Designing a minibinder against a WapI family immunity protein

The target was a WapI family immunity protein from Coprobacillaceae, or possibly one domain of it.

Target sequence: MWLNLCPQGVFFSIKIEDYLPVKNGKMYSNVNWTKVSCKIKCGDFINYSANREEIFFSVEVDEFKSYLKNYLKFELDEDIRGYSFTEPYLDIDFWTFSKELWMNINIRIINKDNELTRHYFKVSLSNEDVNYLYLYLCLITNEISENDHRIREMINKKIITEKTVLD

Starting binder sequence: SLLDKAVEIIDSNSVDNLDKLREDMVALLKGYSLDDVKILIQQAKRYRKEDSLTNDTRKKVRSVIITMYIYLEEEEN

Predicted complex (target, then binder):
């Protein structure tokens, strides 16, 4: 299932598959890759897609879910004002600033000559969007089911869909 | 800083011997709290994204990040 958001007019769709929970896990399962599909579109200037790429570790999905929960509760530690994922080529970083959550997106391509090209933009997420993202992470990590009332509401509003709304 | 010590270990190890890199990192981590290791993980992720790094250095930093996650899981159990 895809999550579909449109913060500040930037379409952002993501599907996270193959999550392997850390609970009961030995050290190896802690770092298993999820498979991430992503579509990002802003007018005619940005049109990016990824299909089942290794972008997030399962442990990073757990950490990010916890970060968003603490953000929504206003309980972030002063030393933890952001969250970063490991992969640099589709680089999605989150930072709190002025009580808002900012999503920074860097799309990086390194050619065989070690020359880096990139497309950078940032958008603020409303607390409503952050809550949708948090609930989506709860769904994909099996903390809540598709039958949860909040997930069903997101499905009815097409915030969660079987296919990305960016087609 | 702890990140500087981690970078020194990364730079002193070959991408062809990731086992030694992991062993040297574990030895470093034993001198620090688990909270310090969590902070280092986020610092290493930001470091890995610097435009000036070679592909070989990026591979070594990824291996170090994986090592630190494994270390945290083992120490929390």

All structures here were computed, and every statement about binding comes from a prediction for the interface, not from a measurement.

The first mutant carried N55Q, R62T, Y69M and I70L, all in the binder's fourth helix, and was predicted to bind more weakly than the starting design. Y69 had rested against target V31, V59, E60 and E63, with hydrogen bonds to E63 and, through its backbone, to N30. Methionine reached target Y28, V31 and V59 but had no hydroxyl to offer E63. Q55 gained a hydrogen bond to target Y89, while T62 and L70 made only glancing contact. Losing the tyrosine was a plausible cause, though it was not tested alone. The starting design remained the reference, the best design so far and the parent of the next mutant.

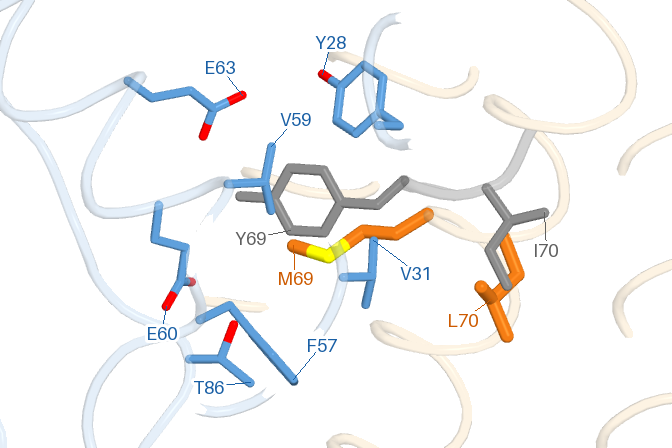
Y69M and I70L near target Y28, V31, V59 and E63, with old side chains in gray, new ones in orange and target residues in blue. In every panel, a dashed line is a polar contact in that particular model; the discussion ignores those that don't recur across predictions.

The single substitution E73N, in the same helix, left predicted binding about the same. The glutamate had lain against target N30 and hydrogen-bonded to it, whereas the shorter asparagine only brushed V22, G25 and N30. That hydrogen bond apparently contributed little, perhaps because water serves an exposed polar group about as well. The reference was unchanged.

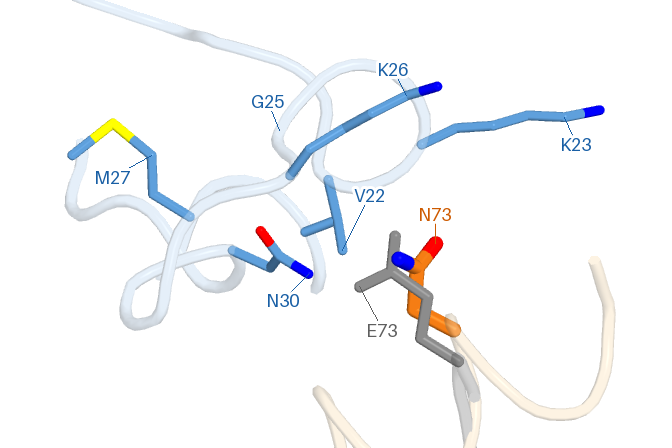
E73N near target V22, G25 and N30.

With R62L alone, the binder was predicted to bind more tightly. The arginine had only grazed target W33, T86 and E87, but leucine settled against F57, an aromatic residue also contacted by binder I66. A compact hydrophobic side chain probably covered this ring better than a long, charged one. This mutant became the reference.

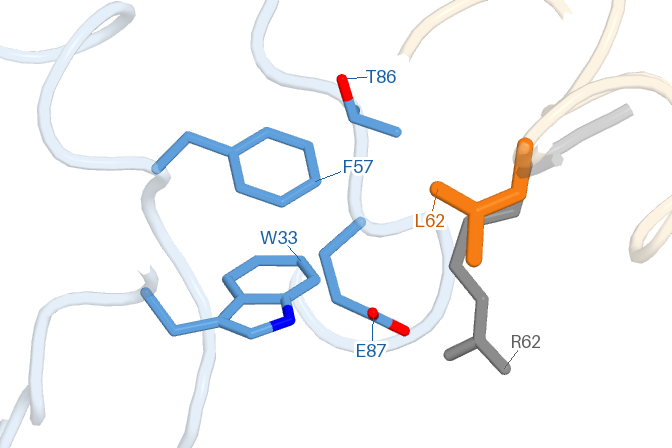
R62L among target W33, F57, T86 and E87.

The mutant combining R22T, K45N, I65Y and N77W was far less likely to bind, by the model. It could not be placed reliably on the target, so only the old contacts offered clues. Binder R22 had leaned on target M27, and I65 and N77 had been marginal. K45, in the third helix, had formed salt bridges with target E60 and E63 and hydrogen bonds with Y83 and the S84 backbone. Asparagine has neither the charge nor the reach of lysine, making K45N the leading suspect. None of the four was kept.

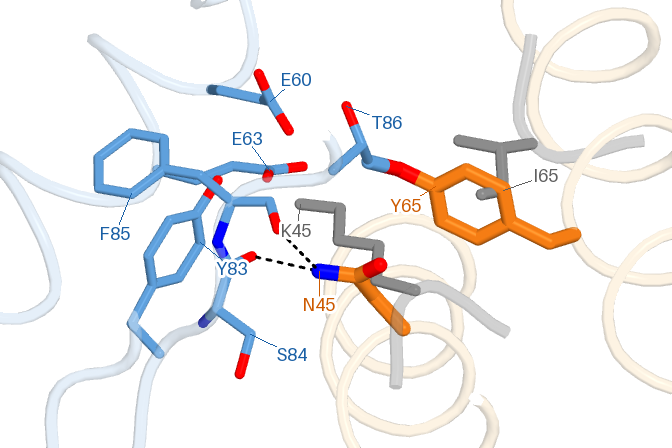
K45N and I65Y near target E60, E63, Y83 and T86.

R48W, R58M and Y69I together gave a much weaker predicted binder, with no dependable complex, and were discarded. Binder R58 had scarcely met the target, but R48 had lain along target T86 and P88 and hydrogen-bonded to the T86 backbone. A rigid tryptophan may have fitted this loop poorly, and isoleucine could not reproduce the bond from Y69 to target E63.

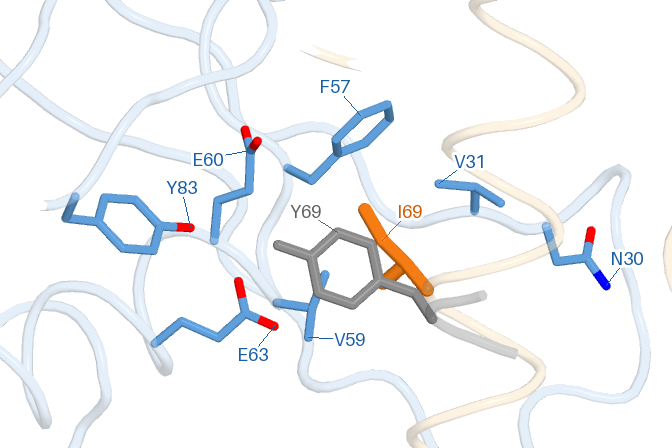
Y69I near target V31, V59 and E63.

The next mutant, R46H, K49Y and E73D, was predicted to bind more weakly than the reference. Binder K49, in the third helix, had paired with target D91 and D93 and hydrogen-bonded to the F85 backbone. Tyrosine still touched D91 but lost those interactions. H46 gained a hydrogen bond to target S84, while D73 lay against Y28 and S29 without the glutamate's hydrogen bonds. Removing a positive charge from beside the aspartates probably outweighed the gains, and the reference stood.

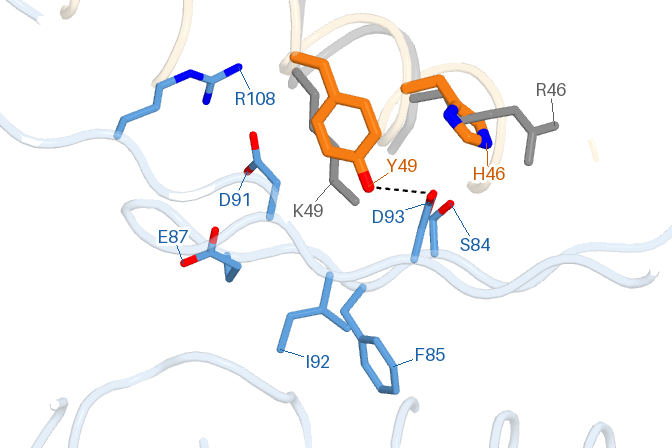
K49Y and R46H near target S84, F85, D91 and D93.

Introducing K45D, N55S, L62Y and Y69K made binding much less likely, by the model, and left the binder's position uncertain. Binder N55 had made no lasting contact, but the other substitutions all disturbed interface residues. Aspartate at 45 would face the like charges of target E60 and E63, tyrosine replaced the leucine against F57, and lysine removed the aromatic ring beside V31 and V59. Their effects could not be separated, and none was retained.

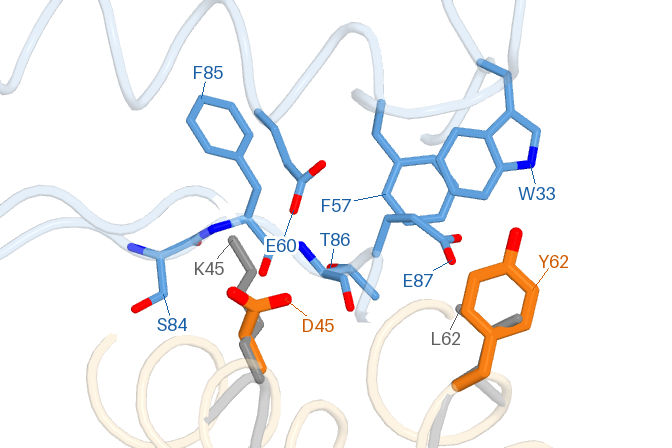
K45D and L62Y, with the mutant laid onto the earlier pose, near target F57, E60 and T86.

For R48K, K49R and I66V, the prediction was weaker binding. K48 hydrogen-bonded to the target backbone from F85 to E87 and paired with D91. R49 kept the salt bridges to D91 and D93 but traded the bond to F85 for one to S84, and V66 touched the same residues as isoleucine. These contacts did not readily explain the decline. Elsewhere, however, binder K45 lost its salt bridge to target E63, and binder R58 approached the like charge of target R108. Even conservative substitutions may thus have unsettled their neighbours, and they were not adopted.

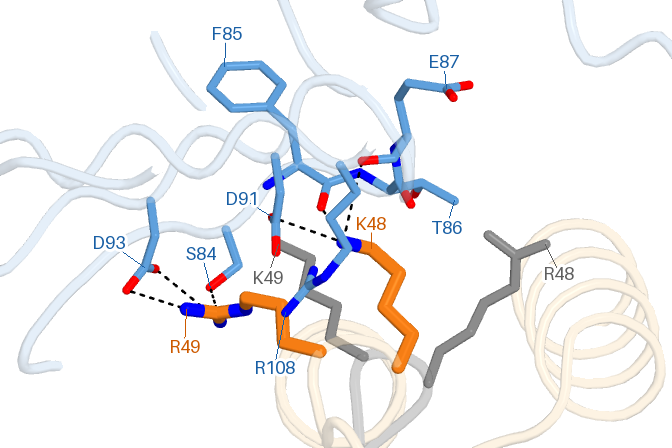
K49R and R48K near target F85, T86, D91 and D93.

The mutant with Q42L, K49F and D51Q was predicted to bind far more weakly. Binder Q42 had rested on target Y83 and hydrogen-bonded to the S84 backbone, whereas leucine only skimmed Y83. D51, in the loop after the third helix, had formed salt bridges with target R108 and R118. Neither F49 nor Q51 held a steady contact, and the binder shifted on the target. The neighbouring, opposite charges of K49 and D51 had probably helped to fix its position. The reference was kept.

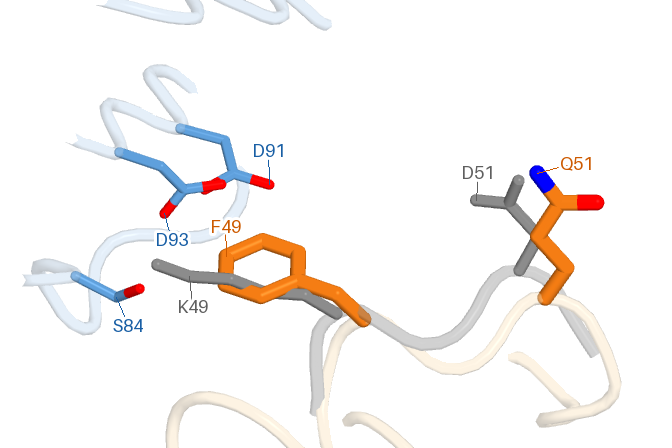
K49F and D51Q, with the old binder laid onto the new pose, near target S84, D91 and D93.

Q42P, K45R, L62E and Y69A yielded a mutant far less likely to bind, by the model, with no trustworthy placement. Proline tends to disrupt a helix, glutamate would put a charge against target F57, and alanine would vacate most of the space filled by binder Y69. Arginine preserved the charge at 45, but whether it could stand in for lysine was impossible to judge in this company. All four were dropped.

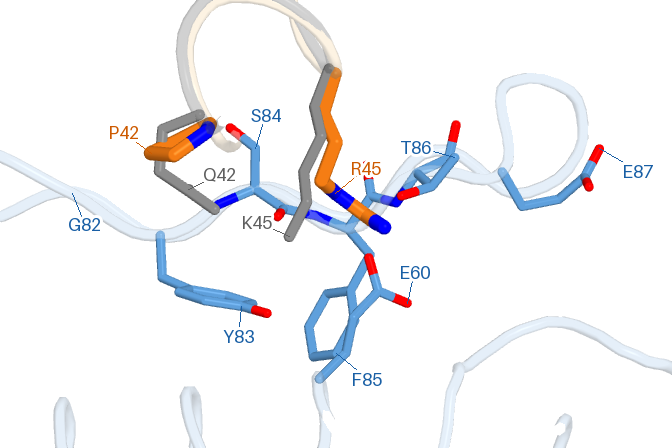
K45R and Q42P, with the mutant laid onto the earlier pose, near target E60, Y83 and S84.

Predicted binding was weaker with K49V, D51E and E73D. Valine touched target P88 and R108 but could not pair with D91 or D93. E51 retained the salt bridge to R118 and lost the one to R108, suggesting that length mattered here as well as charge. D73 gave up the glutamate's hydrogen bonds to target S29 and N30. The reference again stayed in place.

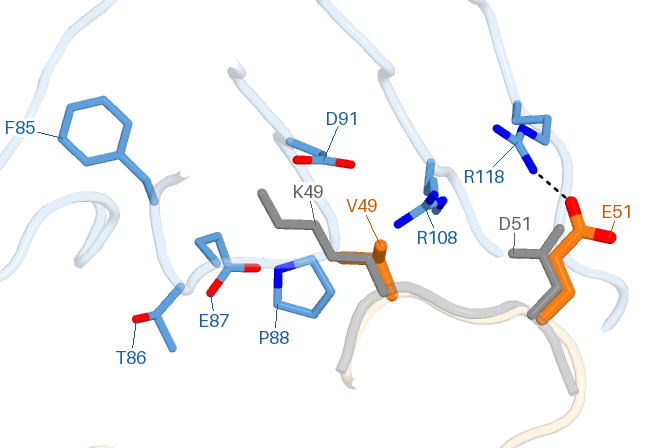
K49V and D51E near target P88, D91, R108 and R118.

A mutant bearing K49R, D51S, I66F and E73Q was predicted to bind much more weakly and had no reliable bound structure. Serine removed the charge that had faced target R108 and R118, and phenylalanine may have been too bulky where isoleucine had fitted against Y28, V31 and F57. R49 and Q73 were milder changes, but their share was unknown. Nothing was carried forward.

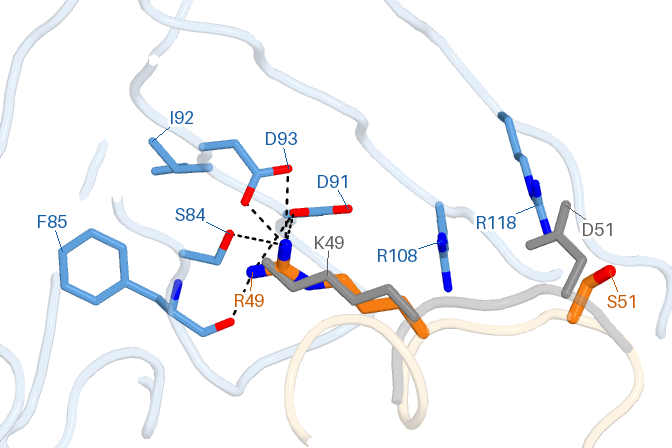
K49R and D51S near target D91, D93, R108 and R118.

The combination of I70K, E73G and E75Q, late in the fourth helix, was more likely to bind, by the model. None of the new residues made substantial contact. Position 70 lost its contact with target M27, glycine abandoned the hydrogen bonds to S29 and N30, and position 75 stayed clear of the target. The gains lay elsewhere, as binder K38, Y69 and L72 all came against target Y28, although I66 left it. Better enclosure of this ring may have explained the result, but Y69 and L72 had also reached it in a mutant with weaker predicted binding. All three substitutions entered the new reference.

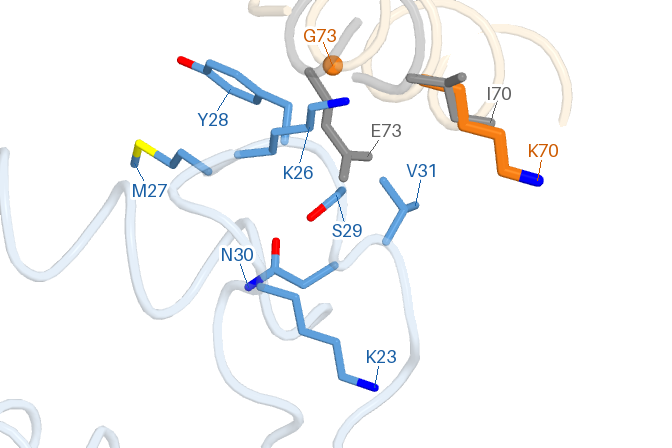
E73G and I70K near target M27, Y28, S29 and N30.

Adding K38I, K70Q, G73E and E76L led to tighter predicted binding. The restored E73 lay against target Y28 and S29. L76 kept contact with Y28 but lacked the glutamate's hydrogen bonds to the M27 and Y28 backbone, while binder N77 gained one to M27. I38 only brushed Y28, and Q70 had no steady partner. Leucine suits an aromatic neighbour, and replacing glycine should steady the helix, though neither effect was isolated. This mutant became the reference.

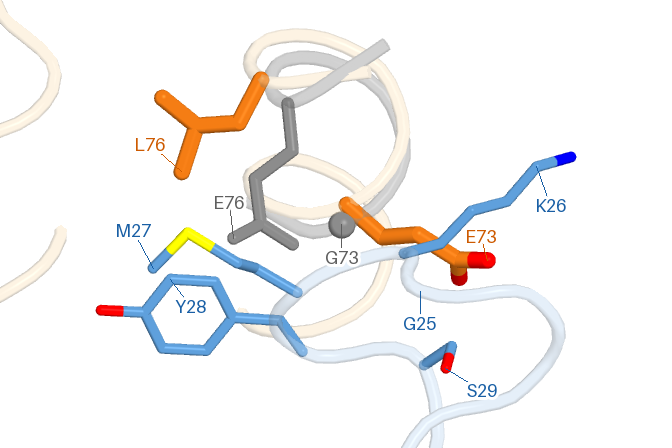
E76L and G73E near target K26, M27, Y28 and S29.

With K45F, R58K, I66V and Y69W, the binder was much less likely to bind, by the model, and could not be positioned with confidence. Phenylalanine removed the charge facing target E60 and E63, and tryptophan replaced the tyrosine's hydroxyl and ring with a larger group. Valine offered less bulk against V31 and F57, while binder R58 had been peripheral. These substitutions were rejected.

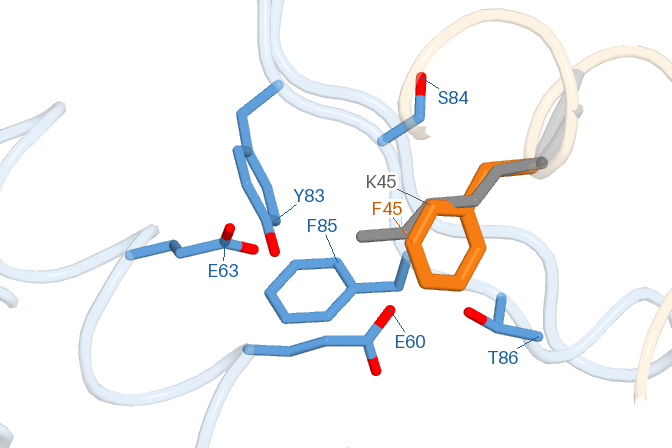
K45F, with the mutant laid onto the earlier pose, near target E60, E63, Y83 and S84.

The best design overall therefore differed from the start by K38I, R62L, I70Q, E75Q and E76L. It was predicted to bind far more tightly than the starting design, and its interface was modelled with confidence.

Final binder sequence: SLLDKAVEIIDSNSVDNLDKLREDMVALLKGYSLDDVIILIQQAKRYRKEDSLTNDTRKKVLSVIITMYQYLEEQLN

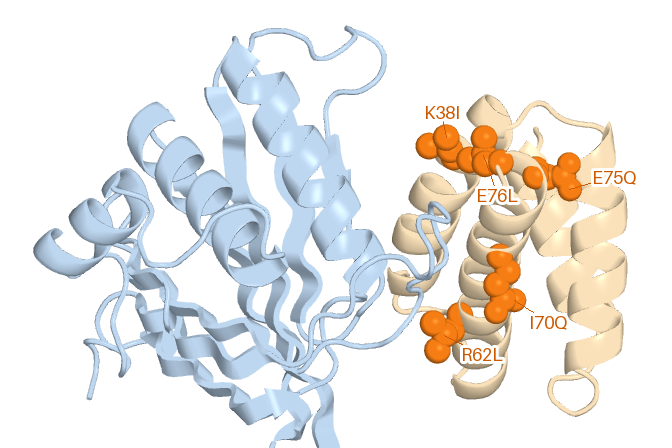
The final complex, with the target in pale blue, the binder in pale orange and side chains that differ from the start as orange spheres.

For this target, the predictions favored a binder with matched charges along its third helix and the following loop. Binder K45 faced target E60 and E63, K49 faced D91 and D93, and D51 faced R108 and R118, while Q42 and R48 hydrogen-bonded to the target backbone at S84 and T86. On the fourth helix, they favored medium-sized aliphatic residues, L62 and I66, against target F57, and a tyrosine at 69 that covered V31 and V59 while bonding to E63. Binder L72, E73 and L76 gathered around target Y28, and positions 70, 73 and 75 tolerated some variation.

The predictions argued against removing or reversing those charges, placing a charged side chain at 62, or replacing Y69. Every mutant altered at binder position 42, 45, 48, 49, 51, 66 or 69 was predicted to bind more weakly, even when the replacement was chemically similar. Those substitutions always came in groups, however, and only R62L was shown to improve predicted binding on its own.